# A minibinder for a PDZ domain from Polarella glacialis

An aspartate, followed directly by a second, puts negative charge at the end of a strand otherwise rich in valine. This site belongs to a PDZ domain-containing protein from Polarella glacialis, here the target of an 83-residue minibinder. All structures and binding effects described come from prediction, not from laboratory measurement.

Target sequence: MGQKCCSQQRSCELEEPAVVVQLESVGTVLLHETIKEDIFTVILDKGVVKKLGVNVDDAPDPRGLTVVEITGGLAEKWNSENPEQKIKVGDIICEVNGESQRAAMLDRCKEDDKLVVRVLRIG

Starting binder: PPPLSEEERERRRRIIEERFEEVAERYEKERGIKLSESQRKRALEKLLRFDEENPYEYGPEEWKSPAFQEFIERVLESIIPLN

Here is the predicted structure of the unmutated complex.
């Protein structure tokens, strides 16, 4: 149940890496890059800074929690350190520390010090 | 049914935007809070998408109703910090 969004991670990983690798022949790979879903991992570790700095939309969505705003905190630090894999407004948080149900993900964000966050980007 | 004209889509957008601003202002005043621009933008986008997905279900009178005030307020309430 909490795996639905990030069970799609395994599906997306198979599509993303296998498709890209298998389609590195001329032309076809480029077309796939224009219409895709990406899942990437963000590591947020609460040390001195405890605030994640992310506002999300908690309305029911089978994909997860949509990022509405980056307000500072660990997310801003991650973005400065990882410019090729920034968290952006519109991204969907689909798993946190193995949980993929919205309430459980929010609980992990409040309770755990180290957060392994799976982020889905569409388009 | 035939697709809505560009003129009608723009008229519906304007009505929804005006209603949203009215409800959001009241929401801020009643709760003593300030909605960020990102919260307002996200909420409005959800309302406009709802209208696009239900183009023949709800007209201007429904959007102006107290039921839609409550609906808009619930959309605003869904935007929260992760921690």
């Amino acid at each position: 149940m909490g795996q639905k969004c990030c069970s799609q991670q395994r599906s997306c990983e198979l599509e993303e890496p296998a498709v890209v690798v298998q389609l590195e022949s001329v032309g076809t790979v480029l077309l796939h890059e224009t219409i895709k879903e990406d899942i990437f991992t963000v590591i947020l570790d609460k040390g001195v800074v405890k605030k994640l700095g992310v506002n999300v939309d908690d309305a029911p969505d089978p994909r997860g929690l949509t990022v509405v705003e980056i307000t500072g905190g660990l997310a801003e630090k991650w973005n400065s350190e990882n410019p090729e894999q920034k968290i952006k407004v519109g991204d969907i948080i689909c798993e946190v520390n193995g949980e993929s149900q919205r309430a459980a993900m929010l609980d992990r964000c409040k309770e755990d010090d180290k957060l392994v966050v799976r982020v889905l980007r569409i388009g | 049914p035939p697709p809505l004209s560009e003129e009608e889509r723009e008229r519906r957008r304007r009505i929804i935007e005006e209603r949203f601003e009215e409800v959001a202002e009241r929401y801020e005043k009643e709760r003593g809070i300030k909605l960020s621009e990102s919260q307002r933008k996200r909420a409005l986008e959800k309302l406009l998408r709802f209208d696009e997905e239900n183009p023949y279900e709800y007209g201007p009178e429904e959007w102006k109703s107290p039921a839609f005030q409550e609906f808009i307020e619930r959309v605003l309430e869904s935007i929260i910090p992760l921690n």

Each step changes the best design so far, called the reference. Changed residues are always the binder's, and the partners they contact are the target's.

## 1. Pro81Ser/Asn83Glu

Both changes lie at the binder's C-terminus. The starting design cannot be placed reliably on the target, so neither old residue has known partners. Scored against this reference, the variant is predicted to bind worse. It too lacks a settled position, leaving no contacts to explain the loss.

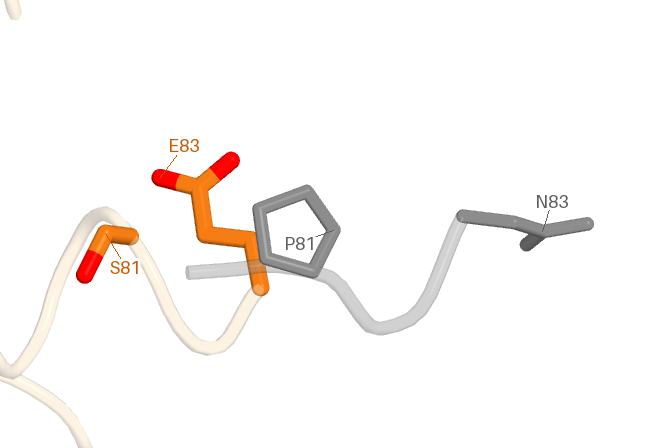
Pro81Ser/Asn83Glu, old binder overlaid on the new pose, with old side chains gray and new ones orange; target residues, blue in close-ups, are too distant to appear. Here and below, any dashes link polar atoms that lie close in one sampled model; the text follows the consensus of the predictions, so the two can differ.

## 2. Ser38Ala/Gln39Lys

These neighbors in the binder's second helix likewise have no known partners. Of the two designs, the better predicted binder is the variant, by a wide margin, and it becomes the reference.

A defined complex now appears, with Ala38 resting against the target's Glu69 and Lys39 grazing Val68. Alanine may steady the helix and fit a close approach, while lysine may suit the acidic surroundings, but their contributions cannot be separated.

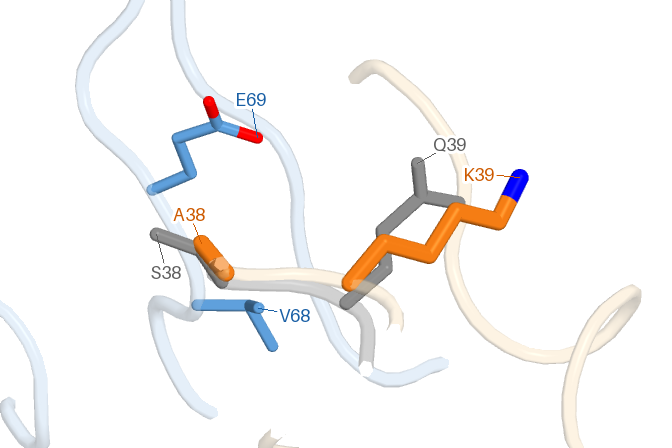
Ser38Ala/Gln39Lys with the target's Val68 and Glu69.

## 3. Lys39Tyr/Lys46Gln/Ile79Val/Ile80Asp

In the second helix, Lys39 grazes Val68 and Lys46 forms a salt bridge with Asp57. In the binder's strand, Ile79 leans on Val68, while Ile80 hydrogen-bonds backbone to backbone with Val56 and touches Asp58 and Leu106.

Placed in the reference, the changes shift predicted binding very unfavorably, and the defined complex disappears. Removing two positive charges and adding a negative one probably suits the target's aspartates poorly.

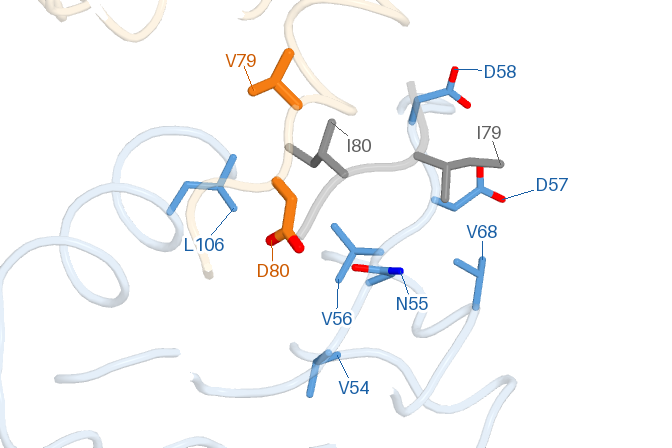
Ile80Asp and Ile79Val with the target's Val56, Asp58, Val68 and Leu106.

## 4. Ser36Asn/Lys46Phe/Ile80Leu/Leu82Ala

Ser36, in a loop, hydrogen-bonds to Glu69; Lys46 pairs with Asp57, and Ile80 lies along Val56. Leu82 bonds to the Val54 backbone and nestles among Leu52, Val54, Val56, Ile93 and Cys109.

The variant shows a large loss in computed affinity, with no dependable placement. Alanine would leave the hydrophobic pocket mostly empty and phenylalanine cannot form a salt bridge; either could contribute.

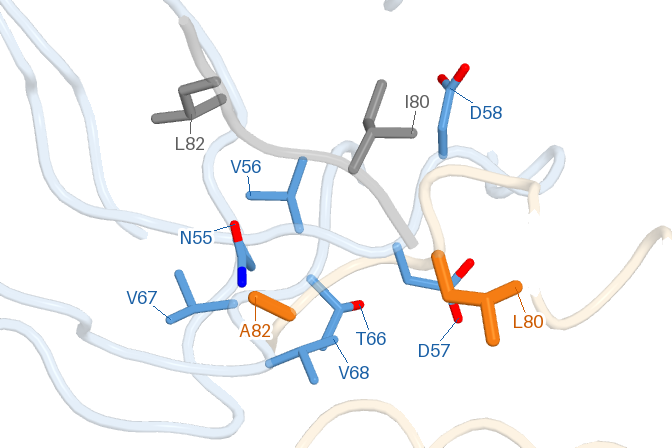
Leu82Ala and Ile80Leu, overlaid on the reference pose, near the target's Asn55, Val56 and Asp57.

## 5. Ala38Glu/Lys39Gln/Glu70Arg/Pro81Gln

Ala38 meets Glu69, Lys39 grazes Val68, and Pro81 brushes Val54 and Asn55. Glu70, in the fourth helix, has no steady partner.

Predicted affinity falls steeply, and the binder's position becomes uncertain. Glutamate at 38 would face the like charge of the target's Glu69, one plausible cause among several.

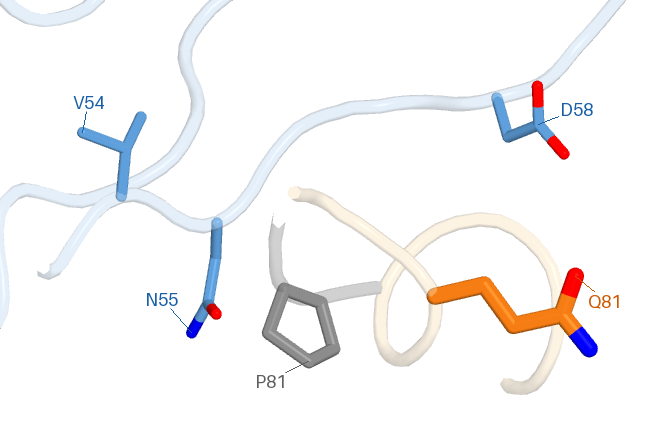
Pro81Gln, overlaid on the reference pose, with the target's Val54, Asn55 and Asp58.

## 6. Lys39Arg/Leu82Met

Lys39 lies lightly against Val68, and Leu82 fills the hydrophobic pocket. Against the reference, this variant's modelled binding is judged worse.

The complex persists. Arg39 skims Glu69, while Met82 keeps leucine's contacts and also reaches Leu106. The contacts do not explain the loss, though flexible methionine may pay more to settle into the pocket.

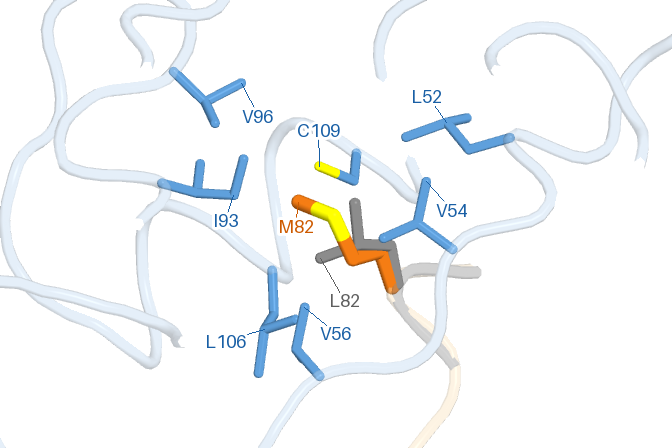
Leu82Met among the target's Leu52, Val54, Val56, Ile93, Leu106 and Cys109.

## 7. Ala38Tyr/Ile80Met

Ala38 sits against Glu69, and the side chain of Ile80 touches Asp58 and Leu106. Between reference and variant, the prediction strongly prefers the reference.

No reliable complex emerges. Tyrosine may be too bulky for the space beside Glu69, although the methionine could share the blame.

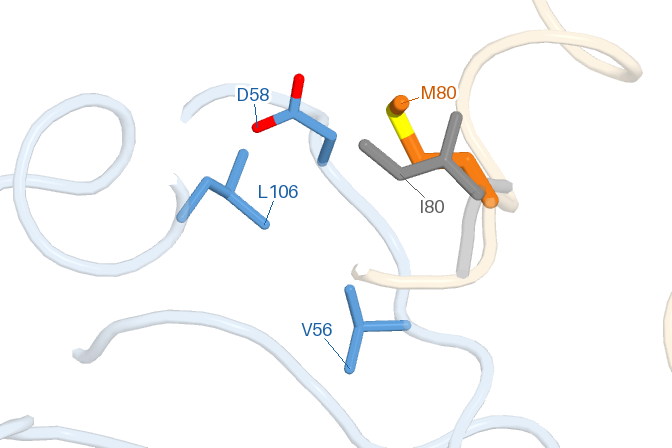
Ile80Met, overlaid on the reference pose, with the target's Val56, Asp58 and Leu106.

## 8. Lys46Met/Pro81Gln

Lys46 makes its salt bridge with Asp57, and Pro81 only brushes Val54 and Asn55. Together, the changes move predicted binding sharply downward, leaving the binder without a clear position.

Methionine has roughly lysine's reach without its charge, which suggests that the salt bridge matters. Losing proline's rigidity may also count.

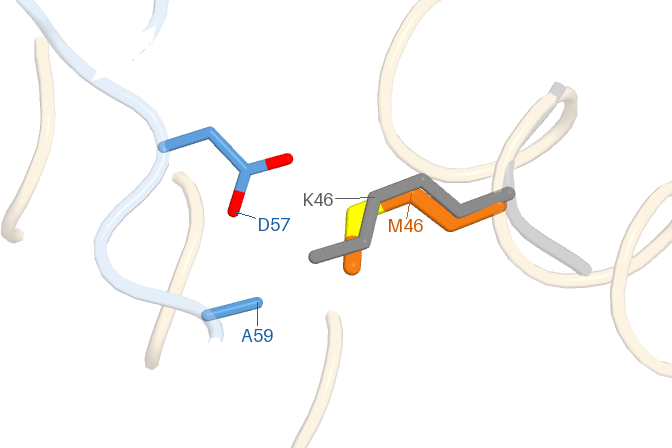
Lys46Met, overlaid on the reference pose, with the target's Asp57 and Ala59.

## 9. Glu45Met/Lys46Arg/Glu57Lys/Ile80Arg

The binder's Glu45 and Glu57 have no lasting partners. Lys46 pairs with the target's Asp57, and Ile80 contacts Val56, Asp58 and Leu106. The result is a gain in predicted affinity, and all four changes enter the reference.

Arg46 keeps the salt bridge and extends to Ala59. Arg80 retains the backbone bond to Val56 and gains a salt bridge with Asp58, though it gives up Leu106 and approaches the like-charged Lys110. Met45 and Lys57 make no steady contact. A better charge match to the aspartates is the likely benefit, but no single change can be credited.

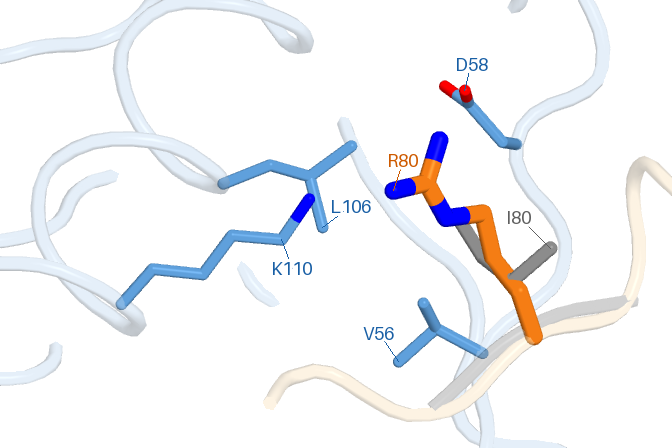
Ile80Arg with the target's Val56, Asp58, Leu106 and Lys110.

## 10. Arg42Tyr/Ile79Phe/Pro81Tyr/Asn83Asp

Arg42, in the second helix, forms a salt bridge with Asp57 and lies across Thr66 and Val68. Ile79 also meets Val68, and Pro81 skims Val54, Asn55 and Leu106. Terminal Asn83 hydrogen-bonds with the target's loop from Lys50 to Leu52 and touches Lys110.

Computed affinity drops far below the reference, and no firm placement remains. Three new aromatic rings may crowd the interface.

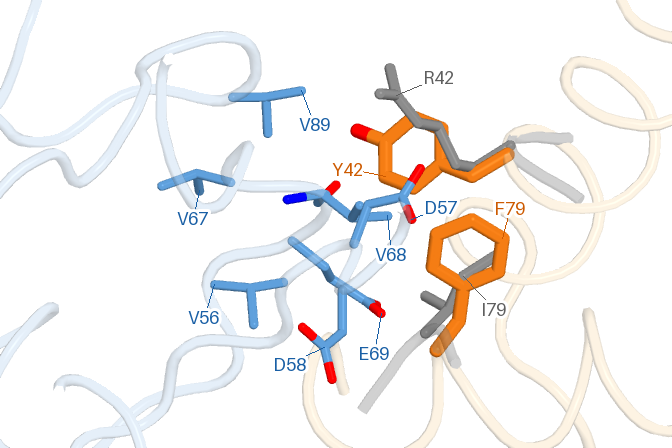
Arg42Tyr and Ile79Phe, overlaid on the reference pose, near the target's Asp57, Val68 and Glu69.

## 11. Ala67Glu/Ser78Arg

Both positions belong to the fourth helix. Ala67 has no steady partner, while Ser78 hydrogen-bonds backbone to backbone with Asp58.

The variant's predicted binding is judged far worse, and its position is unresolved. Arginine could in principle keep a backbone bond, so the contacts offer no clear explanation.

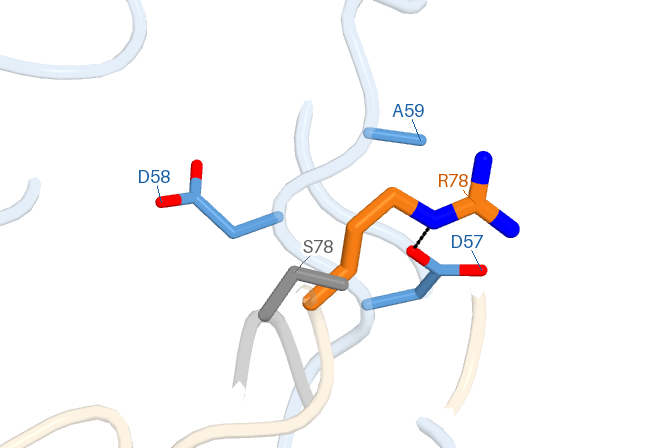
Ser78Arg with the target's Asp57, Asp58 and Ala59.

## 12. Lys39Ala/Arg46His/Ile79Pro/Arg80Phe

Lys39 and Ile79 touch Val68, while Arg46 and Arg80 pair with Asp57 and Asp58 respectively. Of the two designs, the reference is expected to bind much better.

The variant finds no defined position. It gives up the charges behind both salt bridges, and proline probably distorts the binder's strand.

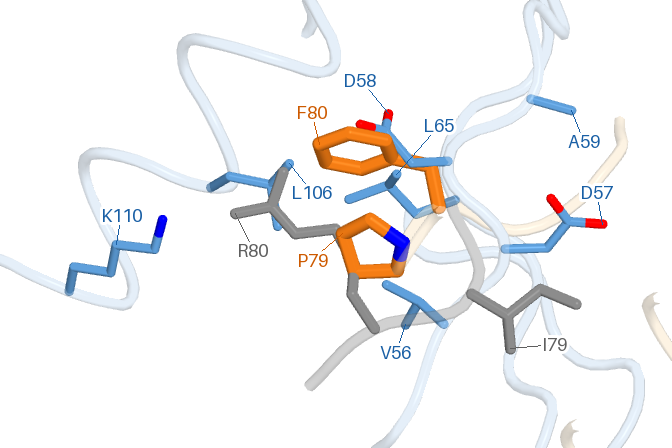
Arg80Phe and Ile79Pro, overlaid on the reference pose, near the target's Val56, Asp57 and Asp58.

## 13. Arg42His/Ser78Arg

Arg42 contacts Asp57, Thr66 and Val68, and Ser78 bonds to the Asp58 backbone. These changes leave predicted binding about where it was, so the reference stands.

His42 hydrogen-bonds to Asp57 and still touches Val68. Arg78 keeps the backbone bond, lies against Asp58 and Ala59, and forms salt bridges with Glu16 and Asp57. It may be making up for the charge lost at 42.

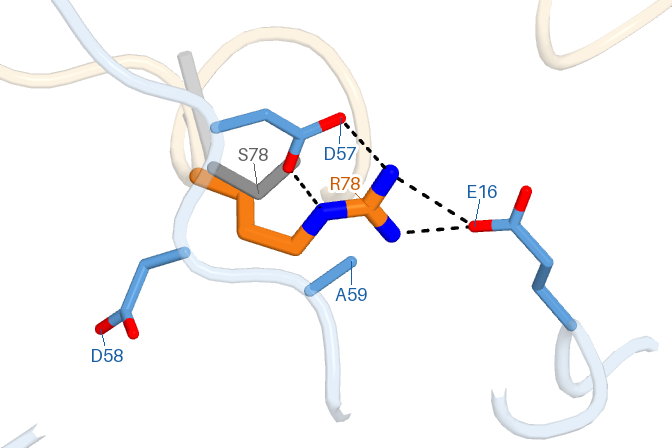
Ser78Arg, old binder overlaid on the new pose, with the target's Glu16, Asp57, Asp58 and Ala59.

## 14. Phe71Val/Ser78Ile/Ile79Phe/Arg80Ile

Phe71, in the fourth helix, makes no steady target contact. Ser78 and Arg80 engage Asp58, and Ile79 leans on Val68.

The prediction is a heavy loss of affinity, with no trustworthy complex. Isoleucine at 80 served in an earlier reference, so that reversal alone seems insufficient. Crowding at 79 or weaker packing within the binder at 71 may contribute.

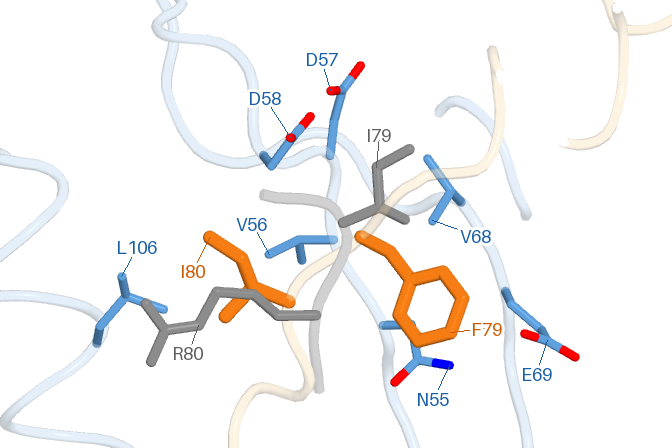
Arg80Ile and Ile79Phe near the target's Val56, Asp58, Val68 and Leu106.

## 15. Asp51Met/Ser78Arg

Asp51, in the second helix, has no regular partner; Ser78 holds the Asp58 backbone. Modelled affinity falls greatly, and the binder's placement becomes unreliable.

The contacts do not say why. Arg78 was tolerated alongside His42, so either its effect depends on context or Asp51 helps the binder indirectly.

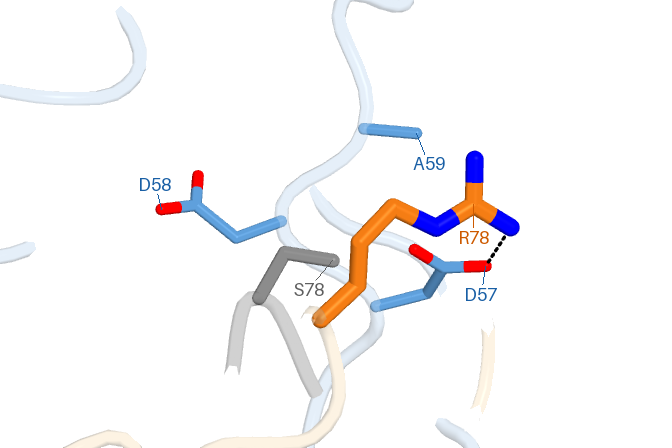
Ser78Arg beside the target's Asp57, Asp58 and Ala59.

## 16. Ser36Arg/Ala38Arg/Pro81His/Leu82Ala

Ser36 and Ala38 meet Glu69, Pro81 skims the target's strand, and Leu82 occupies the pocket. Compared with the reference, predicted binding is judged much worse, without a settled complex.

Positive charge near Glu69 does not rescue this combination. Arginine may be too large there, and alanine would again leave the pocket underfilled.

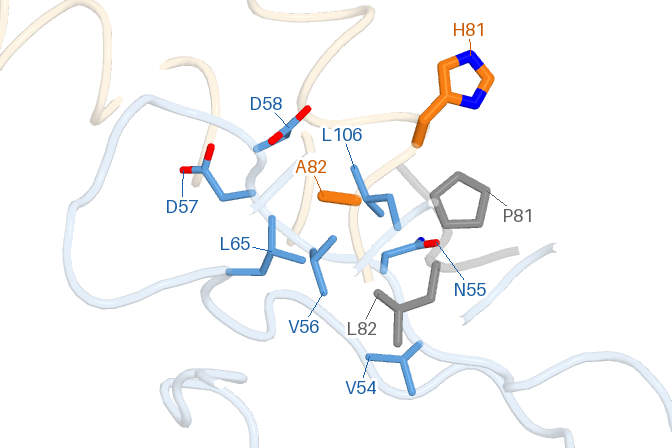
Leu82Ala and Pro81His, overlaid on the reference pose, near the target's Val54, Val56 and Leu106.

## What the target wants from a binder

The best design comes from step 9 and carries Ser38Ala/Gln39Lys/Glu45Met/Lys46Arg/Glu57Lys/Ile80Arg. It is predicted to bind far better than the start, through a confidently modelled interface.

Final binder: PPPLSEEERERRRRIIEERFEEVAERYEKERGIKLSEAKRKRALMRLLRFDEENPYKYGPEEWKSPAFQEFIERVLESIRPLN

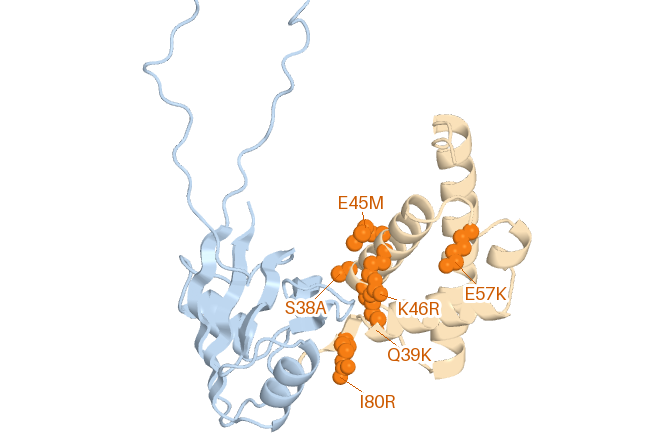
The final complex, with the target pale blue, the binder pale orange and side chains that differ from the start as orange spheres.

The predictions favor a binder whose backbone at 78, 80 and 82 pairs with the target's Asp58, Val56 and Val54. Positive side chains complement the aspartates: Arg42 and Arg46 at Asp57, and Arg80 at Asp58, although His42 with Arg78 does about as well. Leu82 fills the hydrophobic pocket, Ile79 covers Val68, and Asn83 hydrogen-bonds to the target's lysine-bearing loop. Small residues, Ser36 and Ala38, suit the approach to Glu69.

The predictions disfavor designs with bulk or negative charge at 38, an uncharged residue at 46, an aromatic ring or proline at 79, aspartate at 80, alanine at 82, or a replacement for Pro81. Because every change came in combination with others, these preferences are inferences rather than isolated effects.